The binder covered a broad face of a bacterial gamma carbonic anhydrase family protein, running from the target's N-terminal strand across neighboring strands and loops, with a helix near the C-terminus along one side. A minibinder of 78 residues, it laid its second and third helices on this surface and paired a short strand with the target's own.

Target sequence: MPGGWFKASNAIVVDHVTVGEGSSVWFGAVIRGDIAPITIGKYTNIQDLACVHIDPDAPNRIGNYVSVAHHALCHGDEIGDFCLIGMHAVLMGGSRIGEGCIIGAGAIVTENKVIPPRSLVLGIPGKVVRQVTEQEVEHAKWRAMTYFENAKRWYTRNSGVPDKPLGKGPGM

Starting binder: SRKVDLDYYMENPEKISEKDFAVIVMMAVAVSDRIMARGKKPAPADMAELHYIHEVMDKYIAANRDKLEFEWSPDPNQ

Backbone model:
Amino acid sequence: MPGGWFKASNAIVVDHVTVGEGSSVWFGAVIRGDIAPITIGKYTNIQDLACVHIDPDAPNRIGNYVSVAHHALCHGDEIGDFCLIGMHAVLMGGSRIGEGCIIGAGAIVTENKVIPPRSLVLGIPGKVVRQVTEQEVEHAKWRAMTYFENAKRWYTRNSGVPDKPLGKGPGM
Amino acid sequence: SRKVDLDYYMENPEKISEKDFAVIVMMAVAVSDRIMARGKKPAPADMAELHYIHEVMDKYIAANRDKLEFEWSPDPNQ
Repeated sequence: MPGGWFKASNAIVVDHVTVGEGSSVWFGAVIRGDIAPITIGKYTNIQDLACVHIDPDAPNRIGNYVSVAHHALCHGDEIGDFCLIGMHAVLMGGSRIGEGCIIGAGAIVTENKVIPPRSLVLGIPGKVVRQVTEQEVEHAKWRAMTYFENAKRWYTRNSGVPDKPLGKGPGM
Repeated sequence: SRKVDLDYYMENPEKISEKDFAVIVMMAVAVSDRIMARGKKPAPADMAELHYIHEVMDKYIAANRDKLEFEWSPDPNQ
């Protein structure tokens, strides 16, 4: 699917949202570009029930090869390339996440926090607990590409073309 | 039709219509907007409310997986 992106039919993507090649927006996710424009890069996945909204007056982008896991709440200004935003994580307004970060499941990055590149963040409030390894960054890239392949498989299933059985669902 | 009983749907997720699901999504959005508007760390009660709403939404998705579809959208710059 060159040049395009995938959206679950029950996901909500409204107003000024730009989504790059190979990206996917999954079941029940909400992306609202009504306050300020949102740019989502290439091969990025916004998983089931994740919510992306942002405050005005800041860079409003999610980078390439980012995974925003189930139920994550993203209201910050920026998420760099190759990040994993864990399930139920909350990025409060004004937060900025450097490239190659892992925000742990349930972690809360508070307002206006700047997380340096290659940081593993855990807890409430979120604290950098170590550096993300090169292997972890490569796994994040691989995970993002896996979601691209899964989105293609779901789309092919809907098109009436015979499909192979799906393995694990999205966000497994 | 605009009023949704989350406790009922928690126990009867197969009864959630597509229209009801859209309302439930907007309930979750309203809670998340409230969390953000406070500008401090989320209150535990708000997080609990959001998680409960998300659990009902998860049940809807699981009950309806056979009907869920994906669409492809072209790159607006192509």

All structures and changes in binding came from computation, not laboratory measurement. Each mutant of the binder was made from and compared with the incumbent, the best design up to that point.

The first mutant, I35->E + M36->W, altered helix 2, where both residues rested on target M92 and M36 also met target L73 and H75. Set against the starting design, it was a far weaker predicted binder. It could not be placed reliably, so a charge or a bulky ring in this largely nonpolar patch was only a possible cause.

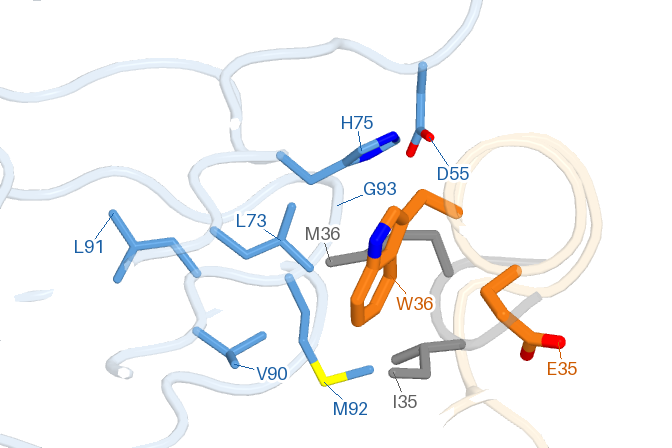
Binder M36->W and I35->E near target L73, H75 and M92, with old side chains gray, new ones orange and target residues blue. Dashes in these pictures mark polar contacts in a single prediction; the description keeps to bonds found in a majority of the models.

M57->W + E71->F changed a helix 3 residue touching target L49 and a strand residue that paired with target K7 and leaned on target S9. Predicted binding went sharply downward. No dependable pose emerged, and neither aromatic substitution could be singled out.

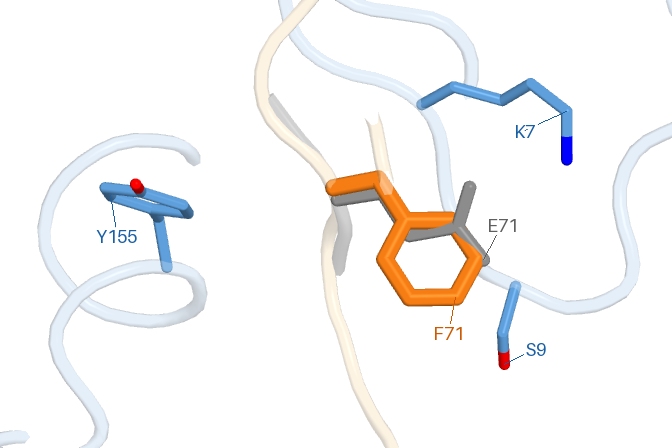
Binder E71->F beside target K7, S9 and Y155.

D33->S replaced the helix 2 aspartate that formed a salt bridge with target R32. The computed outcome was strongly negative for binding. Serine held no steady contact, and binder I61 lost target L49. A small neutral hydroxyl was probably no substitute for a carboxylate opposite arginine.

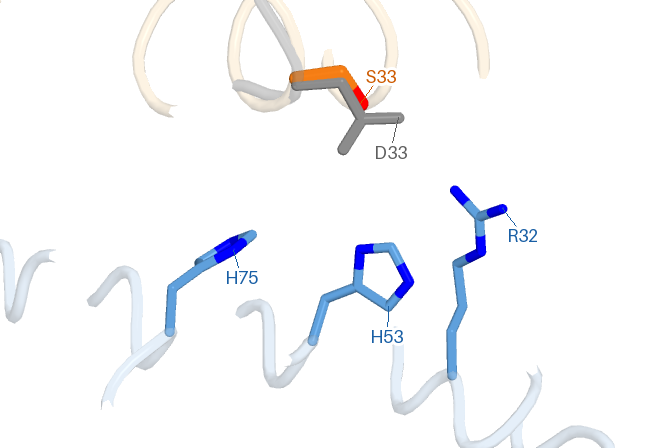
Binder D33->S facing target R32, H53 and H75.

R65->D changed a helix 3 arginine lying against target W154. This mutant was a weaker predicted binder than the incumbent. Aspartate only grazed the ring, and although binder H54 gained a hydrogen bond to target H71, contacts with target L49 and N158 were lost elsewhere. The shorter side chain likely offered the tryptophan too little packing surface.

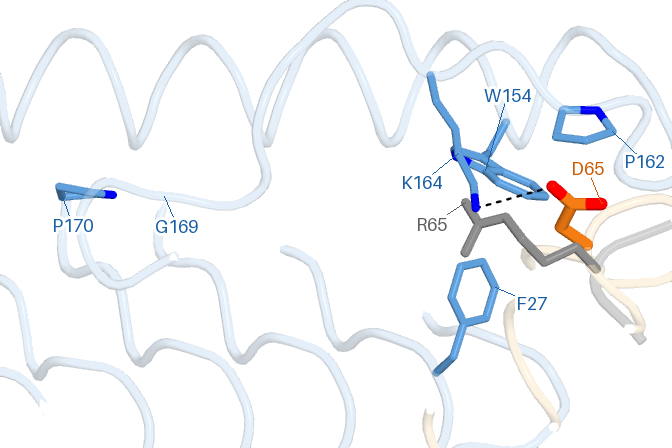
Binder R65->D with target F27, W154 and K164.

In D58->L + L68->Y, the original helix 3 aspartate hydrogen-bonded to target H71, while the loop leucine touched target F27 and bonded through its backbone to target R157. Expected binding fell steeply. With no trustworthy placement, contacts could not show which substitution mattered.

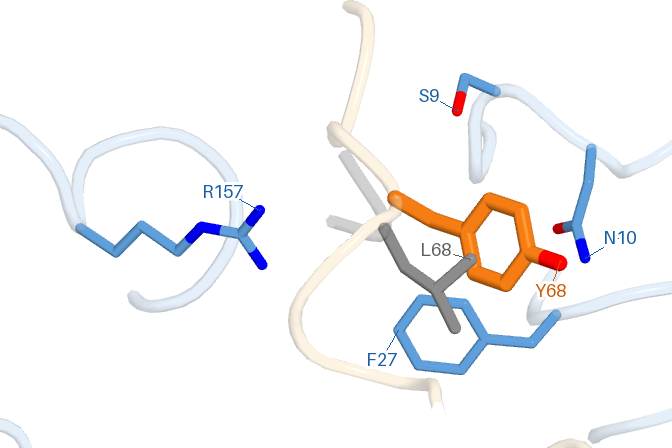
Binder L68->Y near target N10, F27 and R157.

D58->H replaced that same partner of target H71, this time alone. The computed outcome was flat, and the incumbent stayed. Histidine only brushed target L49, but binder H54 picked up a hydrogen bond to target H71, perhaps making up for the one removed.

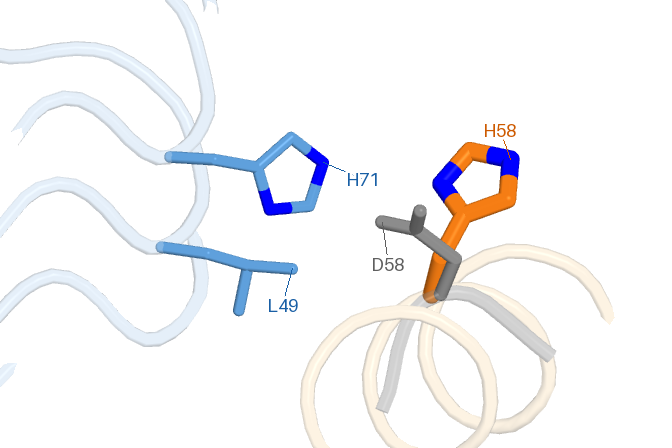
Binder D58->H beside target L49 and H71.

V29->M + L68->M combined a change in helix 2, over target V30, with one at the loop residue touching target F27 and R157. The mutant was predicted to bind about as well as the incumbent and was not kept. Binder M29 retained target V30 and reached target R32, whereas binder M68 retained target F27 but lost the backbone bond. A gain and a loss may have cancelled.

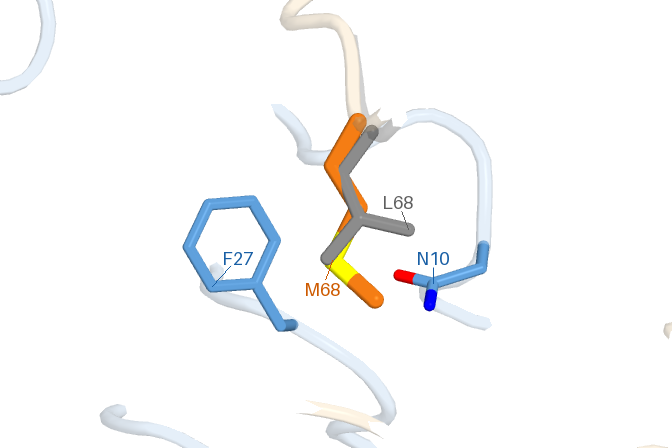
Binder L68->M next to target N10 and F27.

S32->K + P42->Q altered a helix 2 serine on target L73 and a loop proline on target M92 and I108. Modelled binding moved in neither direction, leaving the incumbent in place. Lysine added target C51 and glutamine gave up target M92, plausibly an even trade in packing.

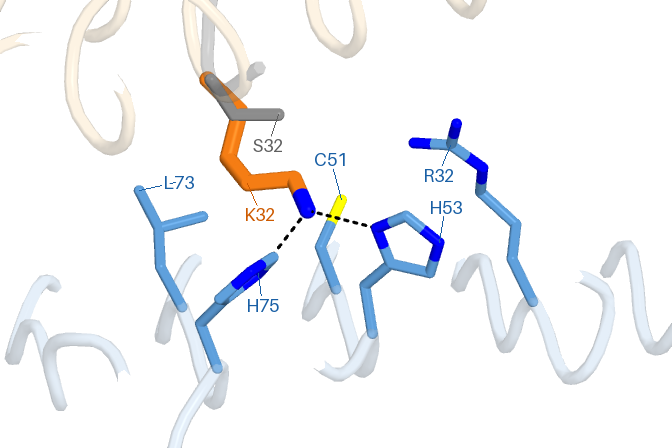
Binder S32->K among target R32, C51 and L73.

L68->M by itself exchanged the leucine at target F27 and R157 for a more flexible chain. The computed result was negative for binding. The backbone bond to target R157 again disappeared, though hydrogen bonds to target H71 and H75 appeared elsewhere. Branched leucine may have seated the loop better, which would suggest that V29->M had offset a cost earlier.

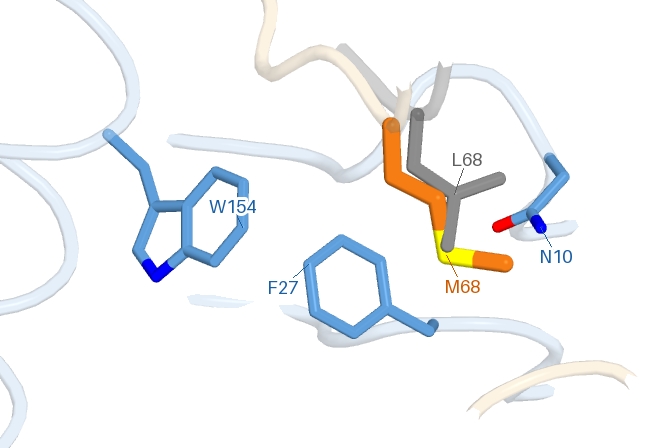
Binder L68->M with target N10, F27 and W154.

D33->E + L68->E lengthened the acid paired with target R32 and put a charge in place of the leucine on target F27. This mutant was expected to bind far more weakly. Its pose was too uncertain to interpret, though a distorted salt bridge or a carboxylate against the aromatic ring could each have contributed.

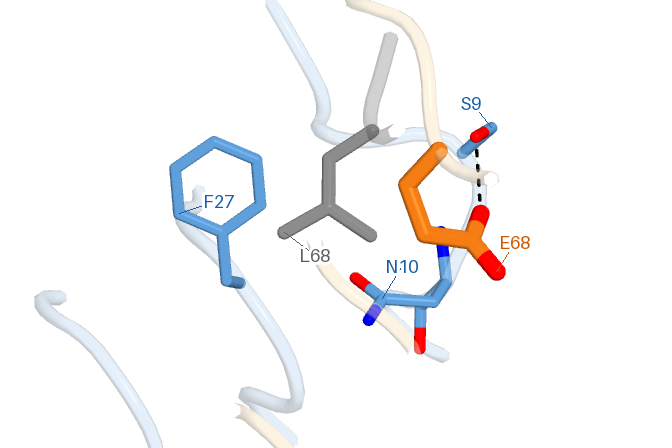
Binder L68->E near target S9, N10 and F27.

P74->E + Q78->N changed the binder's tail, where proline skimmed target G3, G4 and W5 and glutamine scarcely reached target G3. Predicted binding rose, and this mutant became the incumbent. Binder N78 nestled against target V13 and V17, hydrogen-bonded to the backbones of target V13 and D15, and paired its own backbone with target V17. Binder E74 only grazed target G4. Anchoring the tail probably outweighed lost bonds to target R157 and N158, although neither substitution was tested alone.

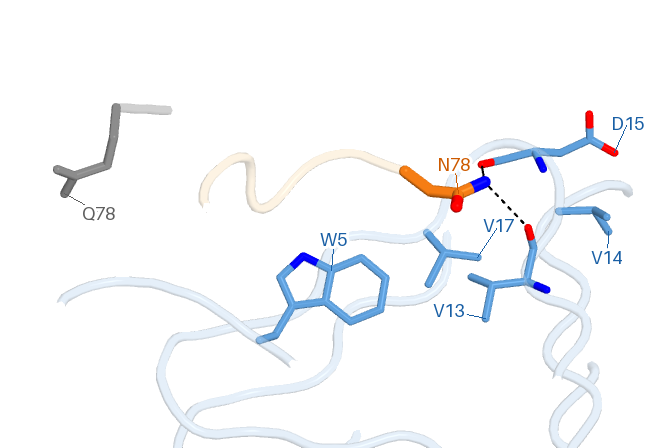
Binder Q78->N beside target V13, D15 and V17, with the old binder laid onto the new pose.

I35->T + D66->Y replaced the isoleucine on target M92 and a helix 3 aspartate in faint contact with target S159 and G160. The computed outcome against the new incumbent was strongly negative. Threonine hardly reached target M92, tyrosine found no steady partner, and binder S32 left target L73. Reduced hydrophobic cover of the methionine was a plausible cause, but the tyrosine could not be excluded.

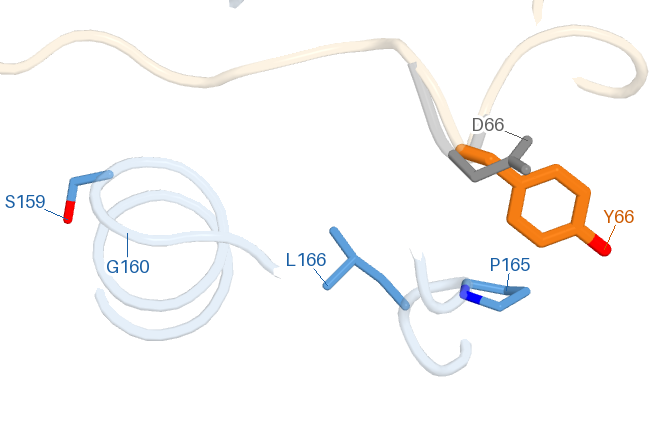
Binder D66->Y near target S159, G160 and L166.

K41->M changed a lysine with no steady target contact, in the loop between helices 2 and 3. The mutant was a stronger predicted binder and was carried forward. Methionine settled onto target I108, I124 and P125, and binder I61 regained target L49. An uncharged, flexible chain presumably suited this nonpolar patch, which offered nothing to balance lysine's charge.

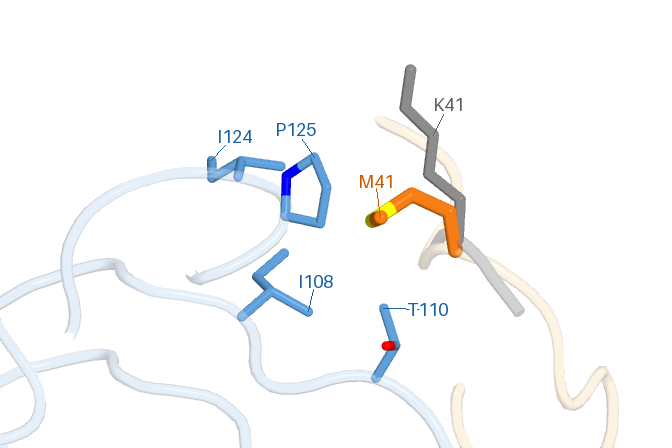
Binder K41->M with target I108, I124 and P125.

F70->V + S73->H altered the strand, where phenylalanine sat in a pocket including target F6, W26, F27, W154 and Y155, and serine paired with target W5. Predicted binding showed no clear shift, so the incumbent remained. Valine touched only target F6, F27 and W154, while histidine preserved the pairing. New contacts elsewhere, including a salt bridge from binder R65 to target D163, may have compensated for the emptier pocket.

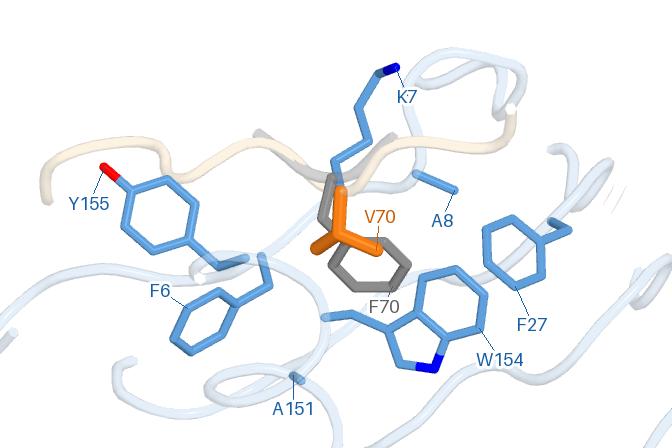
Binder F70->V among target F6, F27, W154 and Y155.

D33->Y put an aromatic ring in place of the acid bridging to target R32. The computed effect on binding was heavily negative. Tyrosine packed against and hydrogen-bonded to target R32 and H53, yet these neutral contacts apparently could not replace the charge pair.

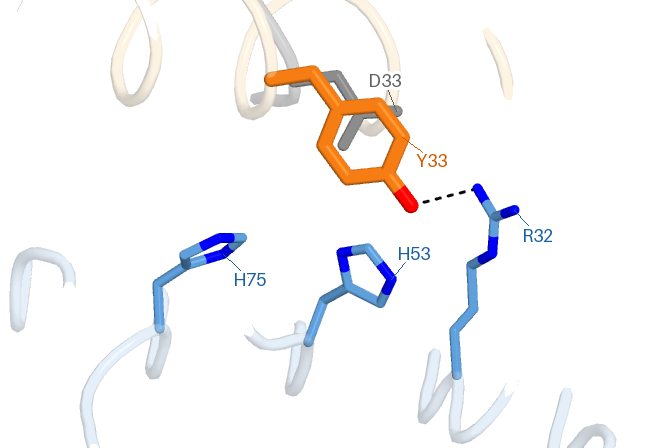
Binder D33->Y facing target R32, H53 and H75.

M57->A + R65->E changed the helix 3 residues on target L49 and W154, respectively. This mutant was predicted to bind more strongly and became the incumbent. Both contacts survived, and binder E65 added a backbone hydrogen bond to target R157. Binder F21 and H54 now reached target L49, and binder L68 reached target W154. Alanine may have let its neighbors close in, while glutamate, longer than aspartate, could still lie along the tryptophan. Their separate contributions were unresolved.

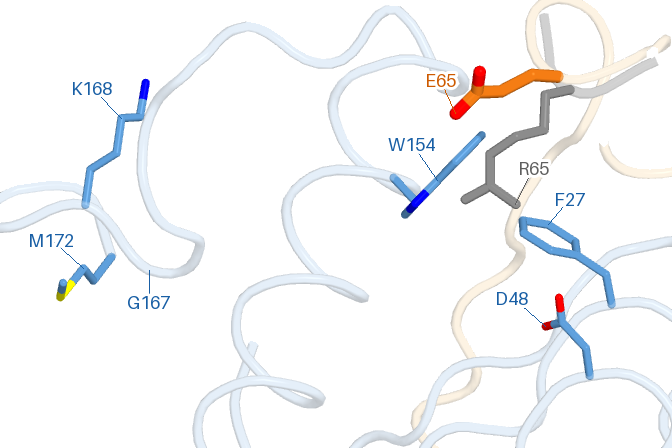
Binder R65->E near target F27, W154 and K168.

D33->K + I61->A reversed the charge opposite target R32 and trimmed a helix 3 isoleucine touching target F27, D48 and L49. Modelled binding dropped steeply. Lysine placed its positive charge close to the arginine, and alanine made no lasting contact, so repulsion and lost packing may both have played a part.

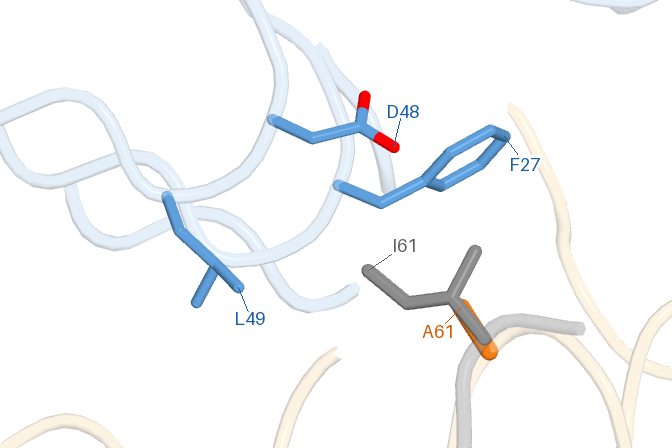
Binder I61->A beside target F27, D48 and L49.

V25->H + D66->Q replaced a helix 2 valine lightly touching target I12, G28, V30 and L49, and an aspartate just reaching target R157. The computed outcome was negative for binding. Histidine pressed on target I12, G28 and V30 and bonded to the glycine's backbone, while glutamine had no steady partner. Binder F21 lost target G28 and L49, suggesting that the larger side chain made its contacts at a neighbor's expense.

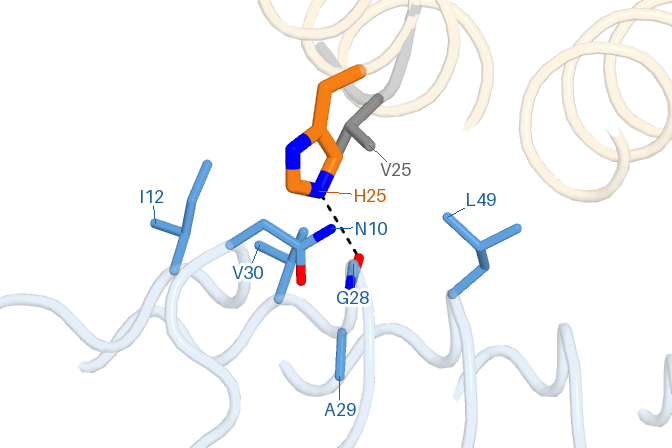
Binder V25->H among target I12, G28, V30 and L49.

The best design overall carried K41->M + M57->A + R65->E + P74->E + Q78->N. It ranked far above the start in predicted binding, with a confidently modelled interface.

Final binder: SRKVDLDYYMENPEKISEKDFAVIVMMAVAVSDRIMARGKMPAPADMAELHYIHEVADKYIAANEDKLEFEWSEDPNN

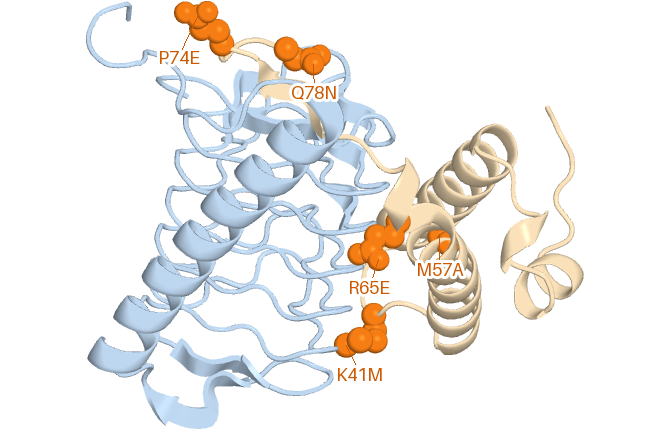
The whole final complex, with the target pale blue, the binder pale orange and side chains that differ from the start as orange spheres.

The predictions most consistently favored aspartate at binder position 33, opposite target R32: every mutant replacing it fared far worse, including the single substitutions to serine and tyrosine. They also favored methionine at binder position 41, over target I108, I124 and P125, and leucine at binder position 68, on target F27. Hydrophobic binder I35, M36 and I61, covering target M92, L73 and L49, appeared worth keeping, though that evidence came from paired substitutions. The same caution applied to the preference for small A57 with acidic E65 on the binder's third helix, and for E74 with a hydrogen-bonding N78 in its tail.

The favored design also paired its strand with the backbone of target W5 and K7, with binder F70 and W72 against the target's aromatic residues. There was some latitude at binder position 58 and, in pairs, at 32 and 42 or 70 and 73. The predictions argued against removing or reversing the charge facing target R32, shortening binder position 65 to aspartate, and, less certainly, adding bulk at binder position 25 or polarity at 35.